# Designing a minibinder against a HicA family toxin

The target is a type II toxin-antitoxin system HicA family toxin from a Gammaproteobacteria bacterium.

Target sequence: MSKKHQKVLSAIFSDHLSSNIHWKEIESLLIYLGAEFRESSGASLVAIINGIEFSMHRGHHNTTMSKKSLHQLRKYLESLNIRNQEIQK

Starting minibinder: MTLREIIDILEEILDRTDESPNRIYRDMRREIRRLAREARRAGSTAEQIELLRILRQLHLLVKLALRDIADDYDDEDRIEAIRRALRRLRRAA

Predicted starting complex, target first:
């Protein structure tokens, strides 16, 4: 796992959820974790890991993730037993 | 056409050393489109439907990489991410 992905993962699980995480960094992390993707209506992208979906409401490229969206992402990763660890696929 | 053949074709494009990432991704997009047309012409077996699903996933990864280049985002991790995705597919094949 690259240092870039480790930093993002640590930020997702930090106590105060930083709003400076660009959603493109989340895409890169999810791709690294082996996610499949499908496009939904509008600009939305849906990530799929082990059949479990996470909707990314991108709205605008180059925007940071909201704290609400980061909290939802944390819960998604926790449901997959992903924390500050790599997964094997 | 087999999944291994698709992976071999796309990895050859990724391994080019004399081309920019933008050219590599555009060539990958073109090849993915061609392979999808060939898979459709081969029929509608469960195997061909699965190949089309895989090609769609790879197409989305390449589209994300091309969008990143258009946005002046660092794209070196995208090539490695695509290569890792191809390795995962090869292990599952």
């Amino acid at each position: 796992m690259s240092k870039k992905h480790q930093k993002v993962l640590s930020a997702i699980f930090s106590d105060h959820l930083s709003s400076n995480i660009h959603w493109k960094e989340i895409e890169s992390l999810l791709i690294y974790l082996g996610a499949e993707f499908r496009e939904s209506s509008g600009a939305s992208l849906v990530a799929i890991i082990n059949g479990i979906e996470f909707s990314m409401h991108r709205g605008h490229h180059n925007t940071t993730m909201s704290k609400k969206s980061l909290h939802q992402l944390r819960k998604y990763l926790e449901s997959l037993n992903i924390r500050n660890q790599e997964i094997q696929k | 056409m087999t999944l291994r053949e698709i992976i071999d074709i796309l990895e050859e494009i990724l391994d080019r050393t004399d081309e920019s990432p933008n050219r590599i991704y555009r060539d990958m997009r073109r090849e993915i489109r061609r392979l999808a047309r060939e898979a459709r012409r081969a029929g509608s077996t469960a195997e061909q439907i699965e190949l089309l699903r895989i090609l769609r996933q790879l197409h989305l990864l390449v589209k994300l990489a091309l969008r990143d280049i258009a946005d002046d985002y660092d794209d070196e991790d995208r090539i490695e991410a695509i290569r890792r995705a191809l390795r995962r597919l090869r292990r599952a094949a």

Every structure and binding verdict here comes from prediction, and none has been measured.

## 1. E38I

The binder's E38 sits in helix 2 and makes no lasting contact with the target. With isoleucine there, the mutant is a better predicted binder and becomes the baseline. I38 also stays off the target, so any benefit is presumably indirect.

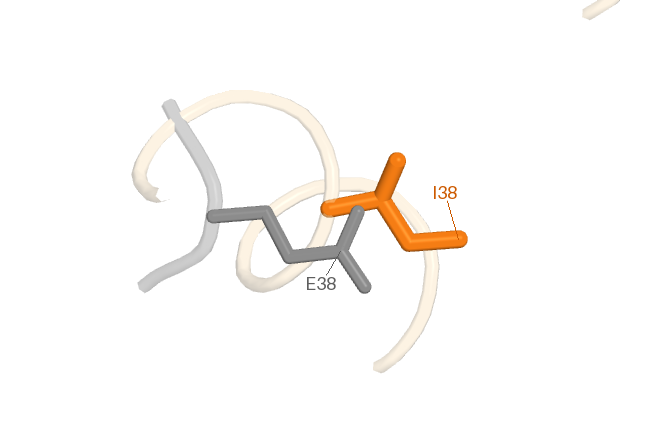
E38I, with no target residue near enough to draw; close-ups show old side chains in gray, new ones in orange and target residues in blue. Each close-up shows one of several predicted models, with close polar atoms joined by dashes; only those that persist from model to model count as bonds in the text.

## 2. D68I

D68, in helix 3, rests against the target's K24 and lies near the like-charged E27. Isoleucine badly underperforms in silico, leaving no reliable binding pose. Losing a carboxylate beside the lysine may outweigh any relief from repulsion.

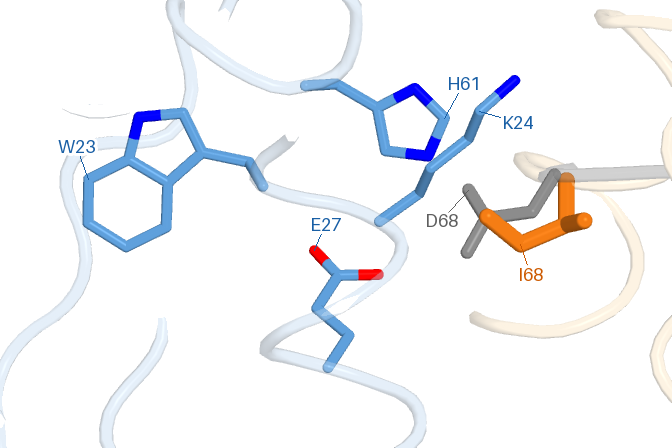
D68I with target residues W23, K24, E27 and H61.

## 3. R88A

In helix 4, R88 hydrogen-bonds to the backbone of the target's Y32 and leans on G34. The alanine mutant is expected to be a far weaker binder. No convincing complex forms, perhaps because a methyl group is too small to replace either contact.

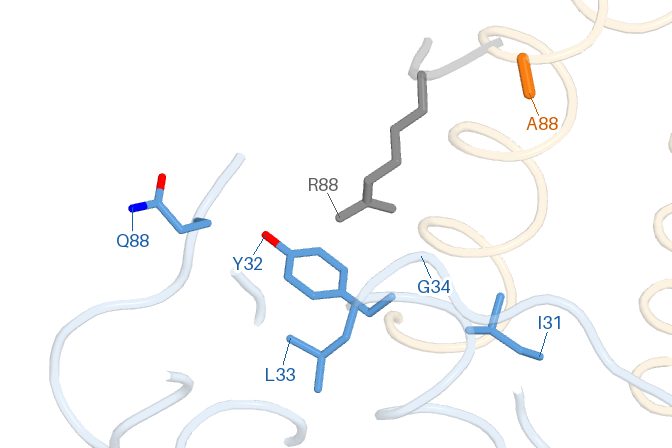
R88A beside target residues I31, Y32, L33 and G34.

## 4. D74E/R84P

The binder's loop residue D74 only grazes the target's K4, while R84 in helix 4 hydrogen-bonds to and lies against Y32. Together the substitutions are predicted to be severely damaging, and the docking becomes uncertain. A helix-breaking proline is the natural suspect, though the pair cannot be separated.

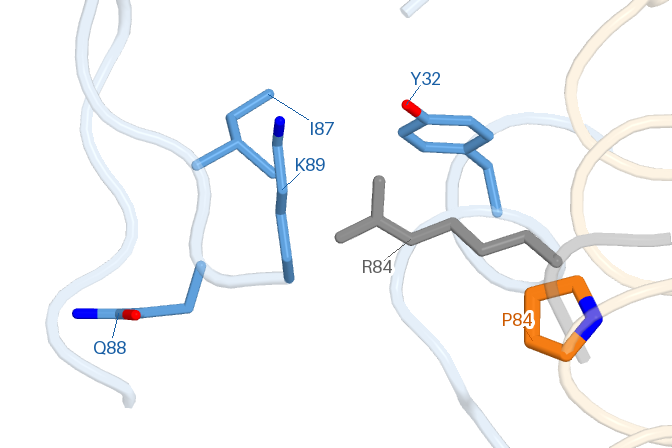
R84P with target residues Y32, I87, Q88 and K89.

## 5. Q57L

Q57, in helix 3, contacts the target's E36 and hydrogen-bonds to the backbone of F37. Leucine makes a much poorer predicted binder, with no dependable pose. Its side chain cannot hydrogen-bond, which may matter next to a strand's exposed backbone.

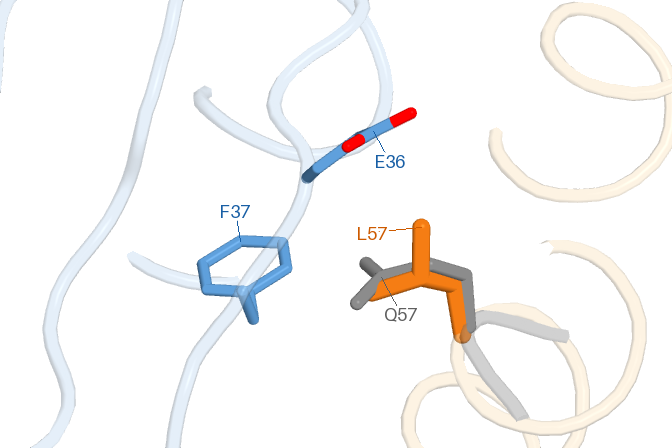
Q57L next to the target's E36 and F37.

## 6. D71F/A81N

D71 in helix 3 forms a salt bridge with the target's K24, and A81 in helix 4 touches I31. This mutant heavily underperforms in silico and finds no clear placement. Phenylalanine cannot keep the charge pair, but asparagine could share the blame.

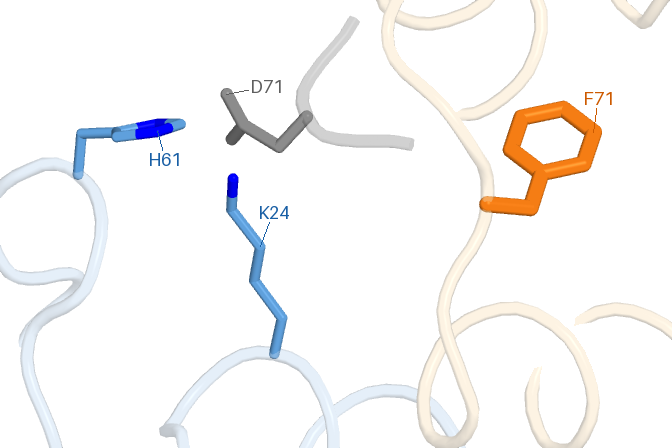
D71F near the target's K24 and H61.

## 7. Q57T

Threonine replaces the binder's Q57, which meets the target's E36 and the F37 backbone. On this baseline, the result is expected to be a much weaker binder, lacking a trustworthy pose. Threonine can hydrogen-bond, so polarity alone is apparently not enough here.

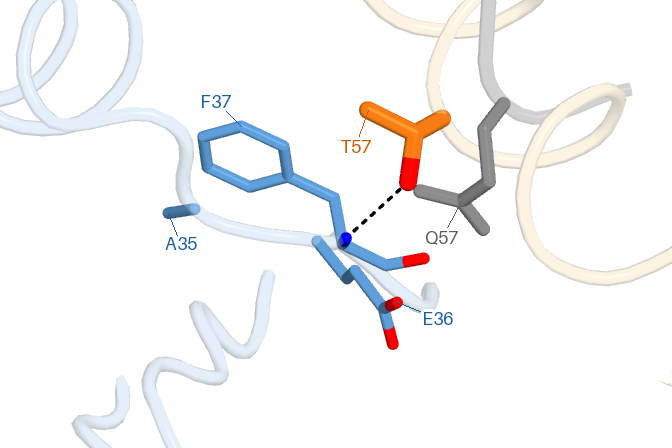
Q57T with target residues A35, E36 and F37.

## 8. D74S

The loop residue D74 just brushes the target's K4. Serine is predicted to be highly damaging in this background, with no settled binding mode. So faint a contact does not explain the result.

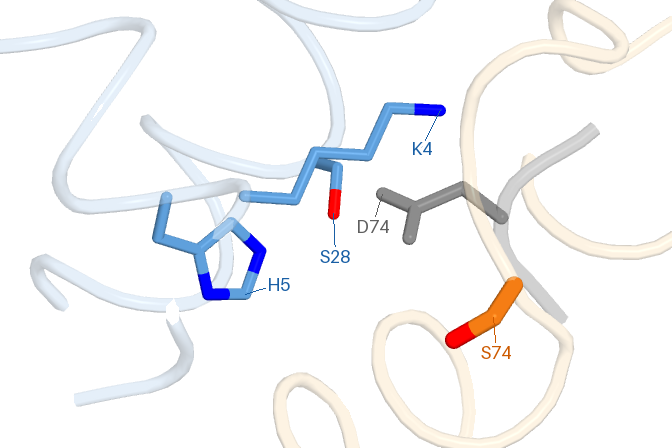
D74S near target residues K4, H5 and S28.

## 9. A81I

The binder's A81 lies against the target's I31. Enlarging it to isoleucine gives a far poorer predicted binder that cannot be placed with confidence. A bulky, branched hydrocarbon may fit badly in this spot.

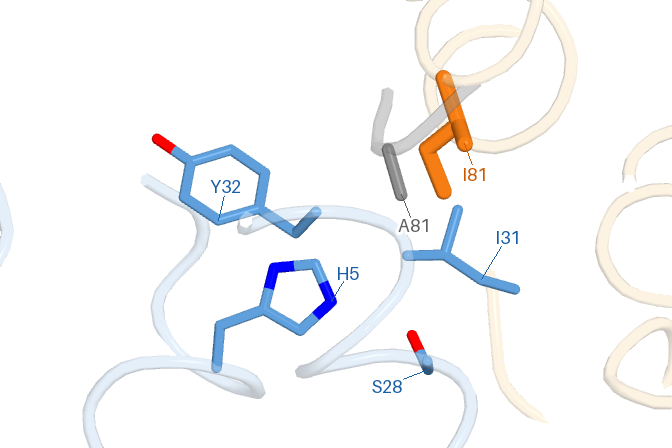
A81I among target residues H5, S28, I31 and Y32.

## 10. D77S

D77, in helix 4, hydrogen-bonds to the target's S2. The serine mutant underperforms in silico. S77 merely skims the target's S28, and although the binder's D75 gains a salt bridge with K4, L61, L64 and D68 lose their packing against the target's F37, L45 and K24, respectively. The aspartate probably helps hold the whole binder in register.

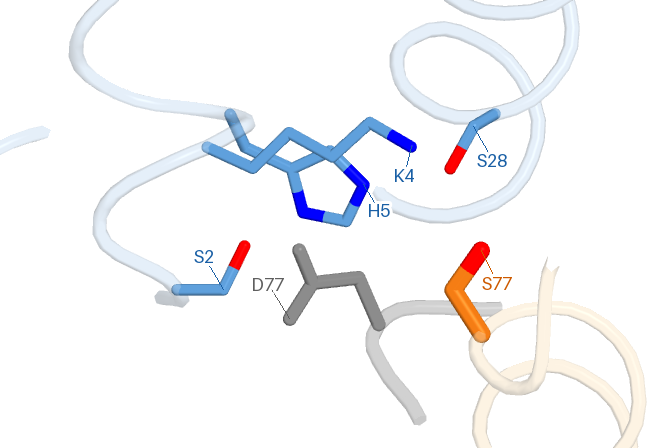
D77S with target residues S2, K4, H5 and S28.

## 11. Y73L

The binder's loop residue Y73 lies across the target's K24 and E25. Leucine is expected to make a far weaker binder, and no credible pose remains. A broad ring with a hydroxyl may suit these long, charged side chains better.

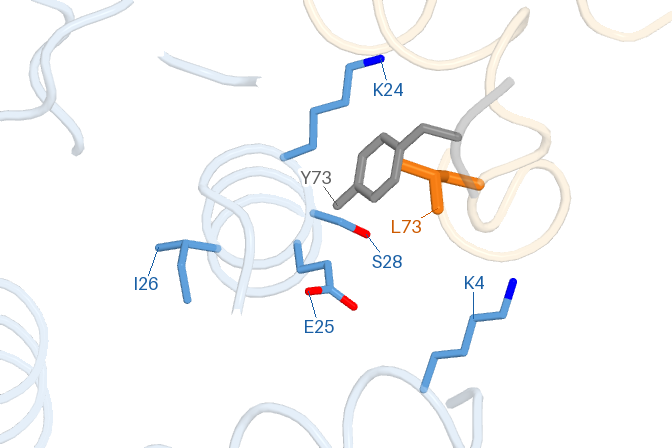
Y73L near target residues K24, E25 and S28.

## 12. L60I/A81D

L60 in helix 3 covers the target's F37, R38 and E39, while A81 touches I31. The pair is predicted to be advantageous and joins E38I in the baseline.

The binder shifts on the target. I60 keeps F37 and E39, and D81 retains I31 while contacting and hydrogen-bonding to S28. The binder's D71 lets go of the target's K24, and R78 leaves I31. The new hydrogen bond plausibly helps, but asparagine at 81 could also offer one and fared poorly alongside D71F. Neither substitution can take sole credit.

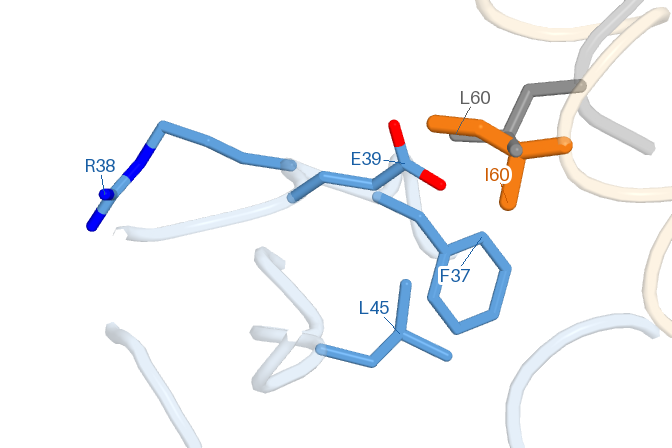
L60I against target residues F37, R38, E39 and L45.

## 13. Q57E/L61V

Q57 still meets the target's E36 and F37 backbone, and L61, a helical turn away, packs against I31 and F37. This mutant is a much poorer predicted binder with no reliable pose. Glutamate may repel E36, valine may fall short of the hydrophobic patch, or both.

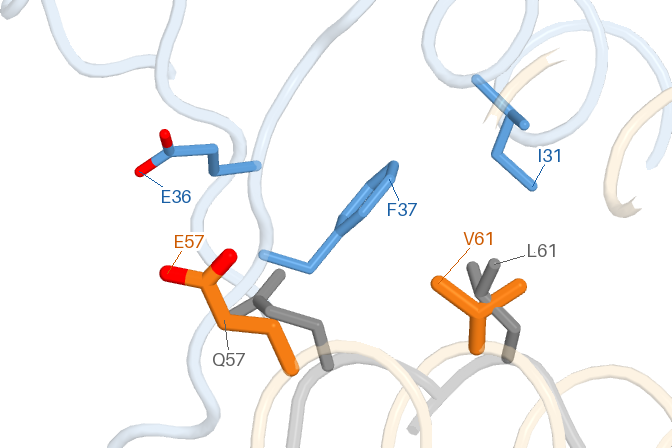
Q57E/L61V with target residues I31, E36 and F37.

## 14. Q57T/D74S

The binder's Q57 holds the target's E36 and F37 backbone, while D74 now has no persistent target contact. The mutant outperforms the baseline in silico, and both substitutions are kept.

T57 preserves glutamine's contacts, and S74 stays off the target. The binder's R56 gains a hydrogen bond to the F37 backbone, and both R56 and I60 now rest on the target's R38. Each substitution alone was predicted to be very damaging before L60I/A81D. The shifted pose may let a shorter side chain work at 57, or the two may depend on each other.

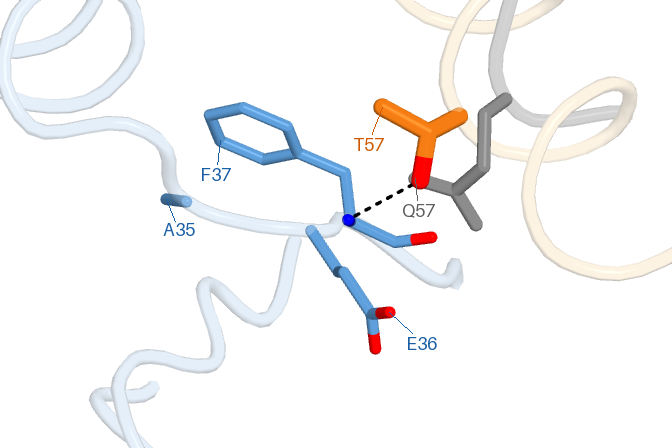
Q57T beside the target's A35, E36 and F37.

## 15. L64I

L64, in helix 3, touches the target's E27 and L45. Its isomer is expected to give a weaker binder. I64 keeps L45 but loses E27, suggesting that branching closer to the backbone costs useful reach.

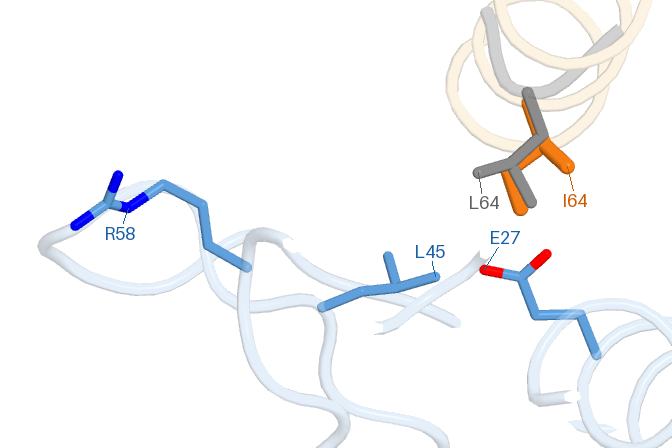
L64I with target residues E27, L45 and R58.

## 16. T57V/D71P

T57 contacts the target's E36 and hydrogen-bonds to the F37 backbone, whereas D71 no longer has a stable target contact. The combination is predicted to be severely damaging, leaving the pose unresolved. Valine removes threonine's hydroxyl and proline could distort helix 3, so either may be responsible.

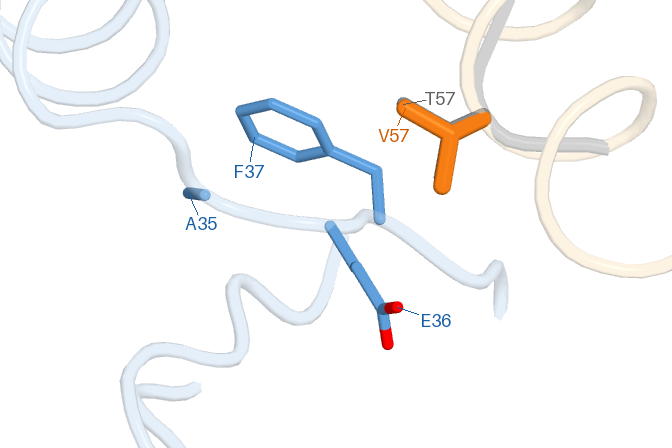
T57V near target residues A35, E36 and F37.

## 17. R84L/R88V

The binder's R84 rests on the target's Y32, and R88 hydrogen-bonds to that residue's backbone and touches G34. The pair is predicted to be tolerated, with no clear gain, so the baseline stays.

L84 packs against I31 and Y32, V88 against Y32, and T57 picks up packing on F37. However, the binder's I60 and L64 lose L45, L64 also loses E27, and R78 approaches the target's like-charged R58. The added hydrophobic contact seems to roughly offset these costs and the lost hydrogen bond.

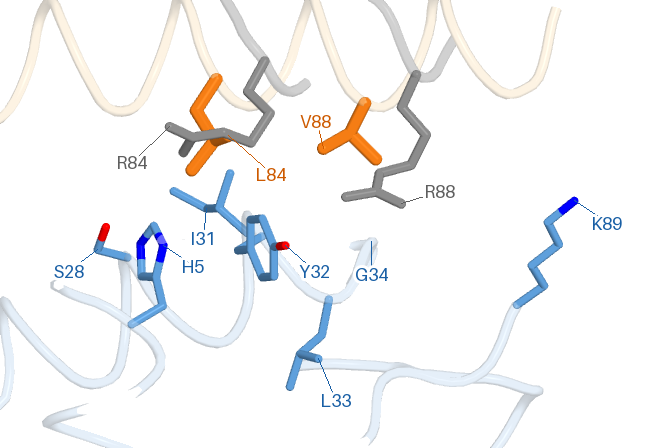
R84L/R88V with target residues I31, Y32, L33 and G34.

## 18. S20T

S20 sits in a binder loop with no regular target contact. Threonine is predicted to be about neutral and is not kept. It too stays off the interface, which probably explains the small effect.

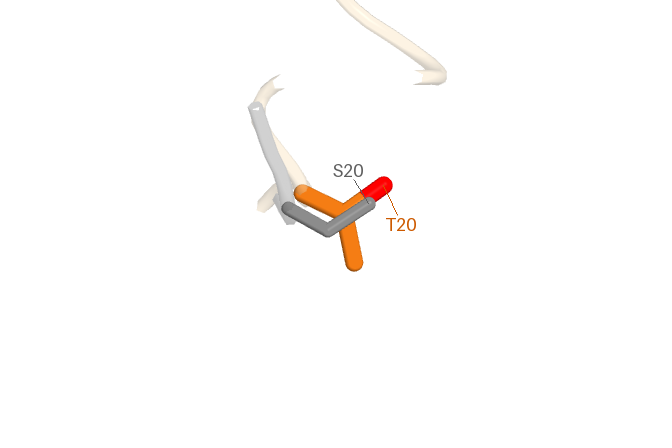
S20T, with no target residue close enough to show.

## What this target wants from a binder

The best design carries E38I/Q57T/L60I/D74S/A81D. It is a far better predicted binder than the start, with a confidently modelled interface.

Final sequence: MTLREIIDILEEILDRTDESPNRIYRDMRREIRRLARIARRAGSTAEQIELLRILRTLHILVKLALRDIADDYSDEDRIEDIRRALRRLRRAA

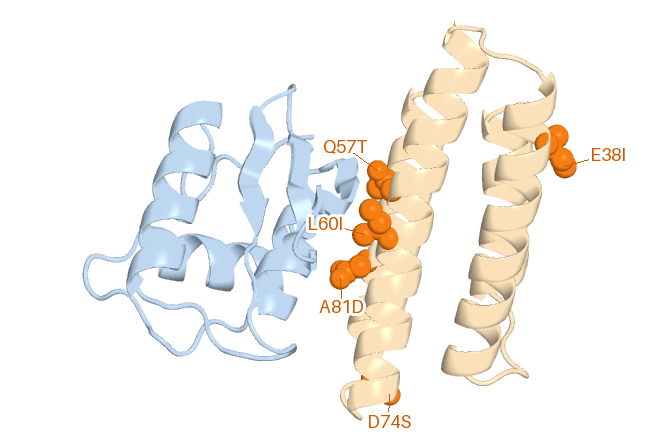
The final complex, with the target in pale blue, the binder in pale orange and side chains that differ from the start as orange spheres.

The predictions favor a hydrophobic center on helix 3, with I60, L61 and L64 covering the target's I31, F37 and L45, and leucine preferred at 64. Next to it, R56 and T57 hydrogen-bond to the target's F37 backbone. Position 57 appears to need an uncharged hydrogen-bonding side chain whose length suits the pose.

Around this center, the models favor complementary charges: the binder's K63 pairs with E39, R67 and R78 with E27, D75 with K24, and D77 with K4. On helix 4, D81 bonds to the target's S28, while positions 84 and 88 cover Y32 about equally well as two arginines or as leucine and valine.

The predictions argue against alanine at 88, isoleucine at 81, serine at 77, hydrophobic replacements at 57 or 68, leucine at 73 and, less cleanly, helical prolines. These preferences can depend on the rest of the design, so a substitution rejected in one background may deserve another test once the pose changes.